# A nanobody against a fungal A/B barrel protein

We start with a nanobody that sits against a helix and neighboring loop of its target, a stress-response A/B barrel domain-containing protein from Sordariomycetes. All the structures and outcomes you will meet are computed predictions, and none is measured.

Target sequence: MSSRLIHRVTMFKVQGADNQAQLLAAYDKLAKEQKRHGKPYIAYLCAGRSNREDPRNKGYTLVAHTKFRTMEDMRFYDNECEAHQELKALVKGLGVEAPLTVYFDGTPIVDLTHA

Starting nanobody: QVQLQESGGGLVQPGGSLRLSCAASGSTSGIHKMGWYRQAPGKQRELVAAITSSGSTLYADSVKGRFTISRDNAKNTVYLQMNSLKPEDTAVYYCTADELGDWLGYWGQGTQVTVSS

Co-folded model of the target and the binder:
Amino acid sequence: MSSRLIHRVTMFKVQGADNQAQLLAAYDKLAKEQKRHGKPYIAYLCAGRSNREDPRNKGYTLVAHTKFRTMEDMRFYDNECEAHQELKALVKGLGVEAPLTVYFDGTPIVDLTHA
Amino acid sequence: QVQLQESGGGLVQPGGSLRLSCAASGSTSGIHKMGWYRQAPGKQRELVAAITSSGSTLYADSVKGRFTISRDNAKNTVYLQMNSLKPEDTAVYYCTADELGDWLGYWGQGTQVTVSS
């Protein structure tokens, strides 16, 4: 199956191990509870802490990578997904600066994880 | 620029009720979501309730069934009806407003709610 996915990367400057653990737990909860029309709709979700010893990280401490099949799914993620709204509410309560978010269309050019 | 003005806080006994109001003024046409956060001493700010312009709601588990958020779009005003109040609800309550896609949003100055016998 060769379909174009919308890739989305969100990077956070969340300081402190406890706050980072809370956000990672929120992404785990998001993965379990995300639904559109009663079914999971996020095609891929991975979140993790950045390597703090890499001098190129520019202060970003945690990164989430999601993929969506359609712009409509990503719009639902932003505007209507209850599970994502809970995660955004946690981040707003932490009082950190706004995360960097970018998205793009793409298919894997190289993917050796299935060989 | 958006300004948020809260009202309705105060001192109440356990089991009592309060109704918070928050009026938004300024450049409000871009506001998608309004809501309430609270902060007890020594704790993080936490979501209490939020409501979108289309009426979709989100509640913290600790307040479900006791608190009700509502919105008057014509007045750019959000309300929080707080029933069956518990000492654990004691906090400063902040009104918030977010534009679509905005993580930080706008915050009011806060109103104190104290639940004490």

Numbering runs sequentially along each chain. In the binder's CDR3, W103 nestles among target F12, L87, K88, V91 and P99. Binder D98 forms a salt bridge with target K92, which binder T96, L104 and W107 also contact. The framework's Y37, R45 and L47 cover target A89 and G93, while binder K33 and Q44 hydrogen-bond to target Q85 and Q22, respectively.

Each variant mutates the best binder so far, which I call the parent sequence.

## 1. L100->N and Y106->W

With L100->N and Y106->W in CDR3, predicted binding is flat against the parent sequence. Leucine rests on target N79, whereas asparagine only brushes it, and either aromatic at 106 just grazes target K92. Both positions seem peripheral, and we keep neither mutation.

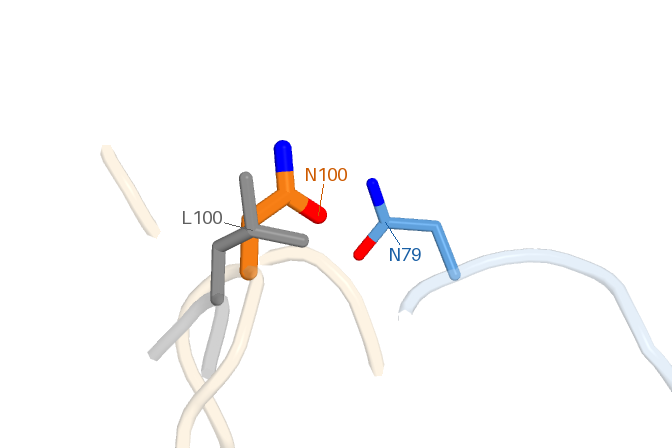
L100->N near target N79, with the old side chain gray, the new one orange and target residues blue. Only one of the repeated predictions is pictured each time, with dashes for its possible hydrogen bonds; the text goes by what most predictions agree on, which may be fewer bonds.

## 2. L58->F and L104->Y

For L58->F and L104->Y, predicted binding is lower. In CDR2, phenylalanine keeps target Q85 and trades E86 for E82. Tyrosine spreads across more of the target and hydrogen-bonds to its V96 and E97 backbone, but the backbone bond to K92 goes. Extra contact need not help, and we drop both.

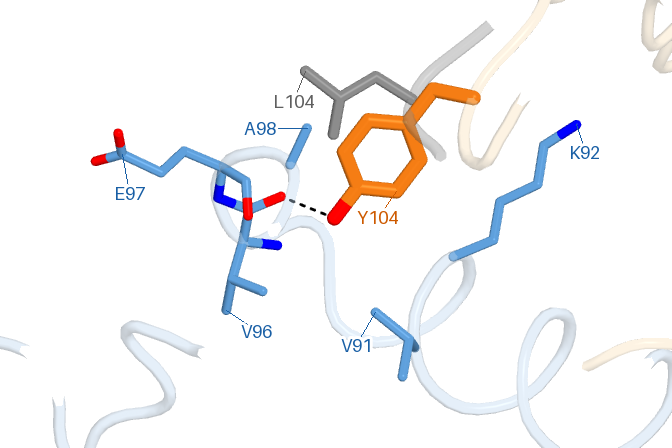
L104->Y with target V91, K92, V96, E97 and A98.

## 3. L100->F and Y106->L

Here's my read on L100->F and Y106->L: probably a loss in predicted affinity. Phenylalanine lies on target N79 as leucine does, and position 106 still only skims target K92. The contacts don't explain the drop, and the parent sequence stands.

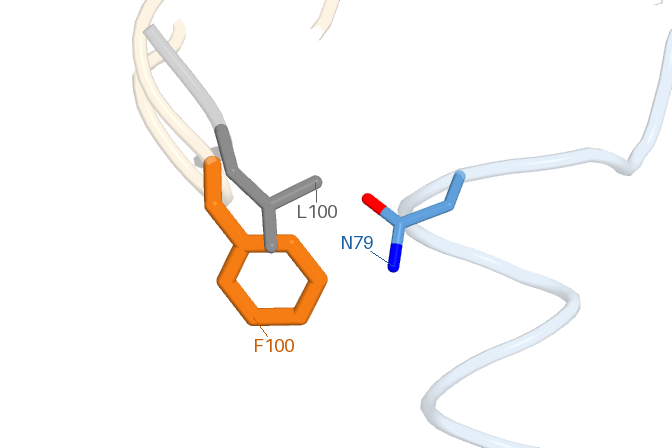
L100->F beside target N79.

## 4. L58->N and G105->F

Against the parent sequence, L58->N with G105->F likely loses on predicted binding. The variant cannot be placed reliably, so we can't see what replaces leucine's contact with target Q85 and E86. A ring at 105 may crowd CDR3 near target K92. Neither mutation stays.

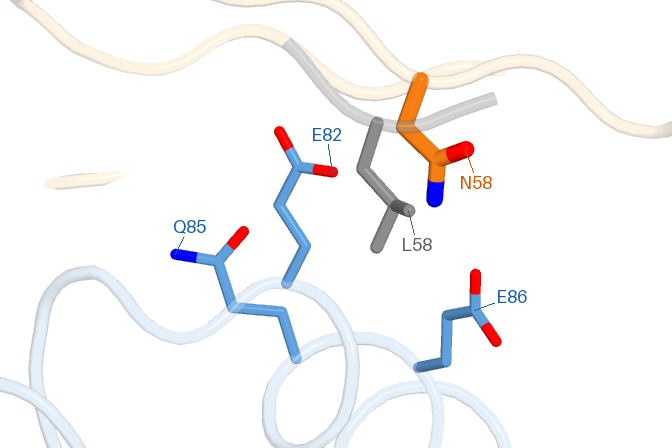
L58->N with target E82, Q85 and E86.

## 5. T52->K and L58->R

The binder with T52->K and L58->R is predicted to bind more avidly than the parent sequence. Threonine has no lasting contact, but lysine forms salt bridges with target E80 and E82. Arginine replaces leucine's simple packing with salt bridges to target E82 and E86. Positive charge in CDR2 plausibly suits this acidic stretch, and we carry both mutations forward.

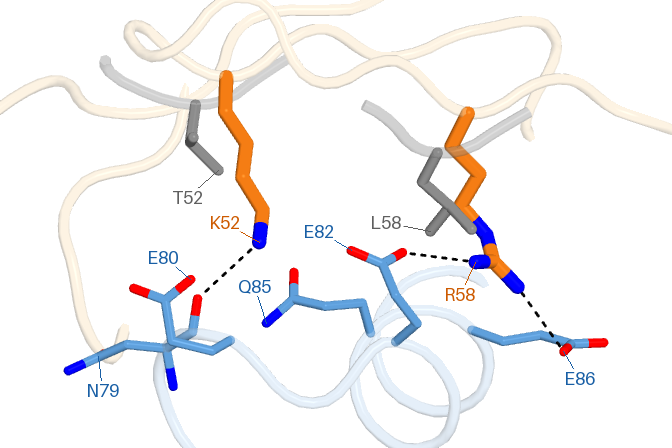
T52->K and L58->R with target N79, E80, E82, Q85 and E86.

## 6. T96->S and D98->G

With T96->S and D98->G in CDR3, predicted binding is far down. In the parent sequence, threonine leans on target K92 and aspartate pairs with its charge. The variant has no dependable placement, perhaps because both supports are trimmed at once. We discard it.

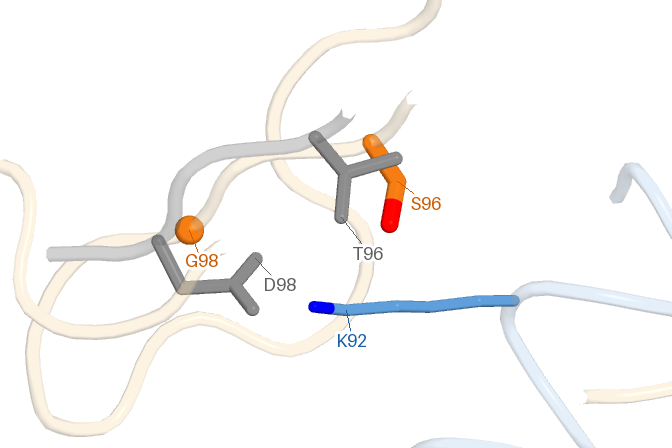
T96->S and D98->G around target K92.

## 7. G101->Y and L104->V

For G101->Y and L104->V, predicted binding is higher. Glycine only skirts target N79 and K88, while tyrosine settles against target D78. Valine keeps target A98 but gives up V96, E97 and the backbone bond to K92.

Elsewhere, binder T96 gains a hydrogen bond to target K92, binder R58 gains one to the target's E82 backbone, and binder K52 loses its E82 salt bridge. CDR3 may simply seat better, though I can't credit either mutation alone. Both join the parent sequence.

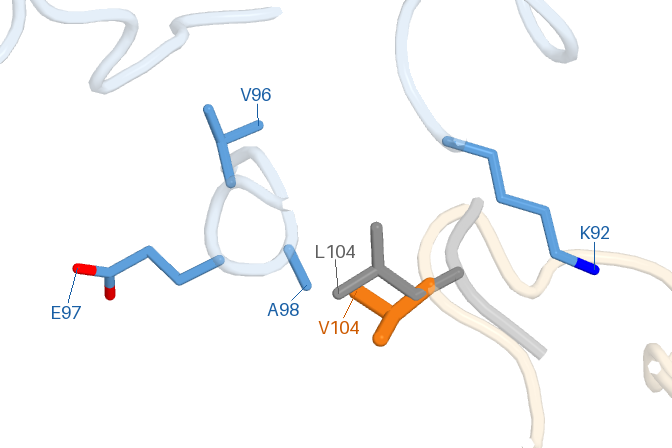
L104->V with target K92, V96, E97 and A98.

## 8. Y101->F and G105->D

My read on Y101->F and G105->D is a large loss in predicted affinity. One removes the hydroxyl from the ring on target D78, and the other replaces the glycine near target K92. With no trustworthy pose, the cause stays open, and we keep neither.

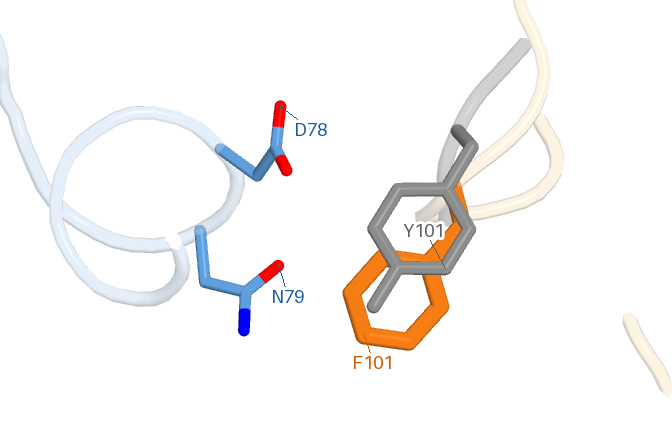
Y101->F near target D78 and N79.

## 9. D98->L and V104->L

Against the parent sequence, D98->L with V104->L likely loses heavily on predicted binding. No convincing pose emerges. Leucine at 104 is tolerated in earlier designs, so I suspect position 98, where leucine cannot form a salt bridge with target K92. We drop both.

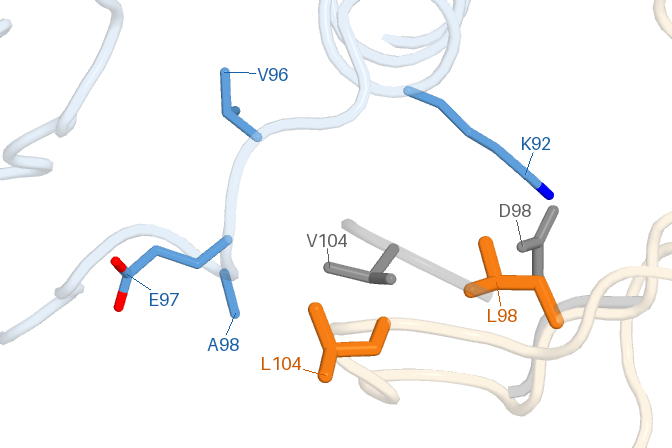
D98->L and V104->L laid onto the earlier design's pose, with target K92, V96, E97 and A98.

## 10. K33->E and L100->P

The binder with K33->E and L100->P is expected to bind about as avidly as the parent sequence. CDR1 loses its hydrogen bond to target Q85, position 100 leaves target N79, and binder R58 loses its bonds to target E82. The contacts don't explain the tie, though these bonds may be individually dispensable. The parent sequence stays.

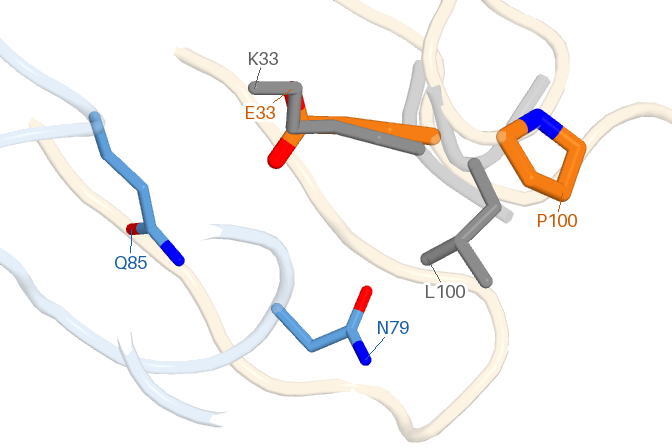
K33->E and L100->P with target N79 and Q85.

## 11. R58->F and T96->A

With R58->F and T96->A, predicted binding falls sharply. Phenylalanine still meets target E86 but cannot reproduce arginine's bonds to E82. Alanine lacks threonine's hydroxyl and hardly reaches target K92. A new backbone bond from binder V104 to that lysine apparently can't compensate, and we keep neither mutation.

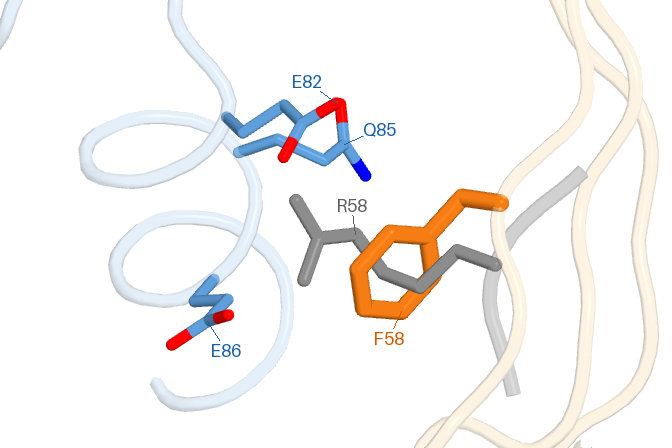
R58->F with target E82, Q85 and E86.

## 12. K33->T and V104->D

For K33->T and V104->D, predicted binding is lower. Threonine loses the hold on target Q85. Aspartate keeps target A98 and adds a backbone bond to K92, but binder T96 and R58 lose their bonds to target K92 and E82, respectively. An acid near target E97 may be unwelcome. We drop both.

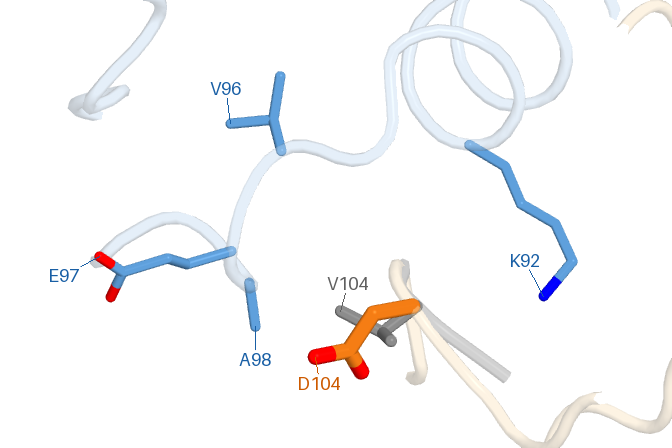
V104->D with target K92, V96, E97 and A98.

## 13. Y101->F and G105->N

I read Y101->F with G105->N as a steep loss in predicted affinity. Phenylalanine still rests on target D78, and asparagine now hydrogen-bonds to target K92. But binder T96 loses its own bond to that lysine, and binder W103 slips off target L87. A side chain at 105 may displace the loop. Neither mutation stays.

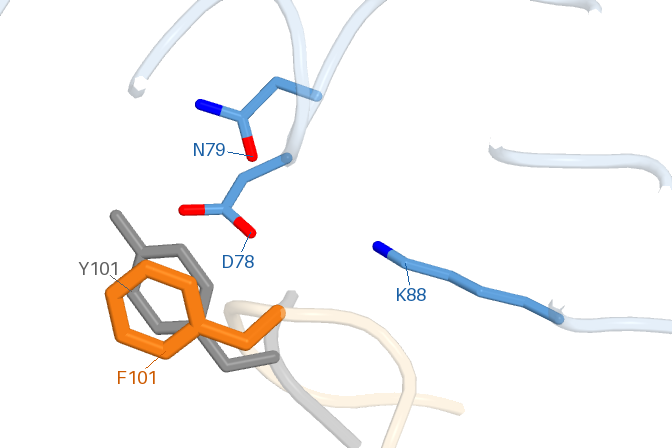
Y101->F with target D78, N79 and K88.

## 14. R58->Y and D98->G

Against the parent sequence, R58->Y with D98->G likely loses by a wide margin on predicted binding. The charges that pair with target E82 and K92 both disappear, which may be why the variant finds no reliable position. We discard it.

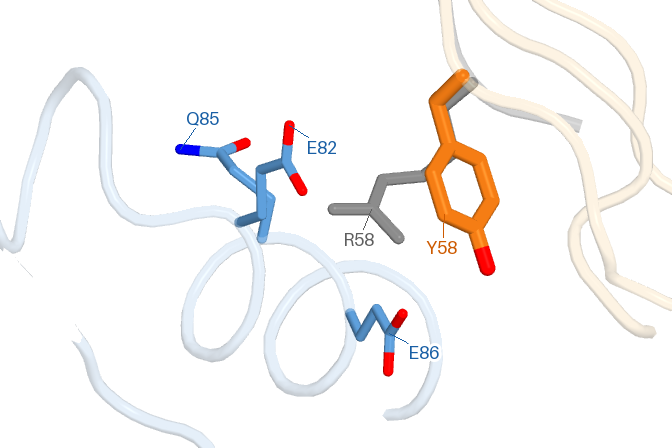
R58->Y with target E82, Q85 and E86.

## 15. R58->A and V104->D

The binder with R58->A and V104->D is predicted to bind far less avidly. Alanine falls short of target E82 and E86. Aspartate swaps target A98 for a backbone bond to K92, and binder T96 loses its bond there. Binder K52 picks up target E80 and binder Y37 picks up A89, seemingly too little in return. We keep neither mutation.

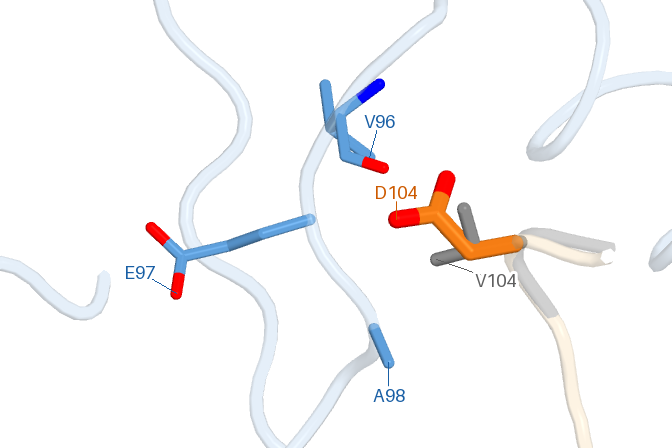
V104->D with target V96, E97 and A98.

## 16. K33->G and A97->E

With K33->G and A97->E, predicted binding is far down. Glycine gives up target Q85, while glutamate, replacing an alanine that grazes target K92, bonds to it through the backbone. The Q85 bond also vanishes in variant 10 without apparent cost, so these contacts don't explain the fall. The parent sequence stands.

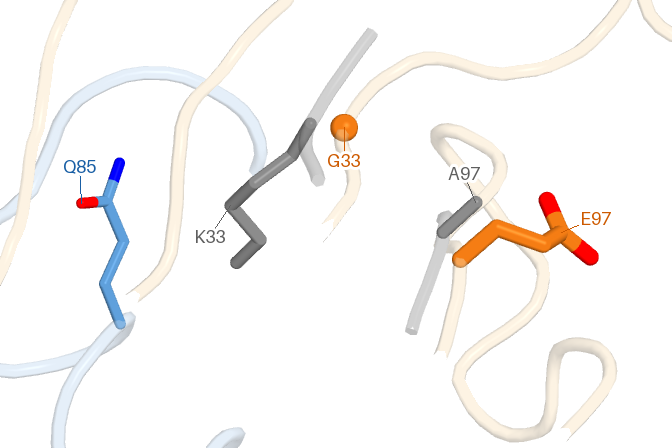
A97->E and K33->G, with target Q85.

## 17. D98->E and Y101->S

For D98->E and Y101->S, predicted binding is much lower. Glutamate preserves the salt bridge to target K92, but binder T96 loses its hydrogen bond there. Serine leaves target D78 and only brushes N79. The longer acid, the missing ring or both may be responsible, and we drop the pair.

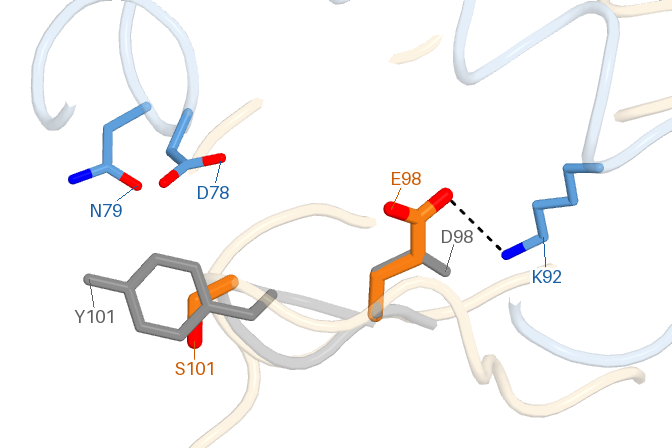
Y101->S and D98->E with target D78, N79 and K92.

## 18. L100->N and G105->H

My read on L100->N and G105->H is a large loss in predicted affinity. Asparagine drifts from target N79, and histidine presses on target K92. Binder Y101 gains a backbone bond to target K88, but binder W103 and V104 lose target L87 and A98, respectively. Since variant 1 tolerates L100->N, I suspect the histidine. Neither stays.

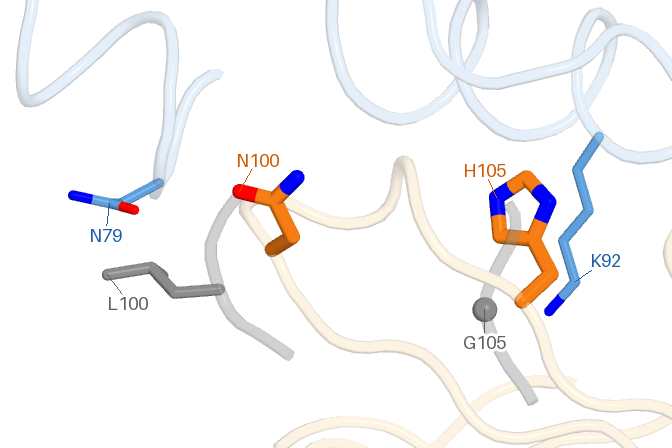
G105->H and L100->N with target N79 and K92.

## 19. K33->Y and R58->G

Against the parent sequence, K33->Y with R58->G likely loses badly on predicted binding. Tyrosine skims target Q85 without lysine's hydrogen bond, and glycine abandons target E82 and E86. Binder K52 gains a salt bridge to target E80, apparently not enough, and we discard the variant.

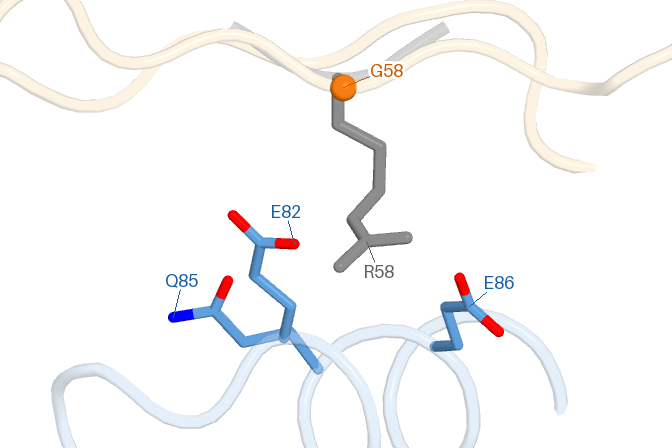
R58->G with target E82, Q85 and E86.

## What this target wants

The best design is variant 7, carrying T52->K, L58->R, G101->Y and L104->V. Its predicted binding is far better than the starting design's, with moderate confidence in the modelled interface.

Final nanobody: QVQLQESGGGLVQPGGSLRLSCAASGSTSGIHKMGWYRQAPGKQRELVAAIKSSGSTRYADSVKGRFTISRDNAKNTVYLQMNSLKPEDTAVYYCTADELYDWVGYWGQGTQVTVSS

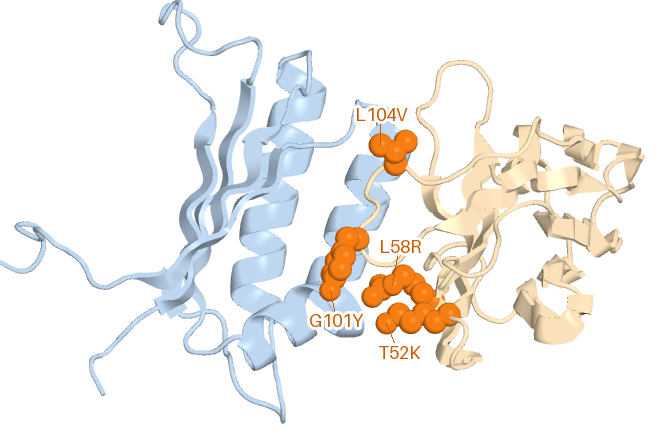
The final complex, with the target pale blue, the binder pale orange and side chains that differ from the start as orange spheres.

The predictions favor positive charge in CDR2, with binder R58 facing target E82 and E86, and binder K52 nearby, now bonded to the target's N79 backbone. Around target K92, they favor a short acid at binder 98 and threonine at 96. They also favor tyrosine at 101 against target D78, paired with a compact valine at 104 against target A98. Binder W103 and the framework contacts persist, though no mutation tests them. Binder 100 looks more forgiving, and the evidence at 33 and 106 is mixed.

The predictions argue against removing the charge at binder 58 or 98, putting an acid at 104, or replacing G105, perhaps because CDR3 needs glycine's small size or flexibility there. Since the mutations always come in pairs, take each single-position preference as an inference.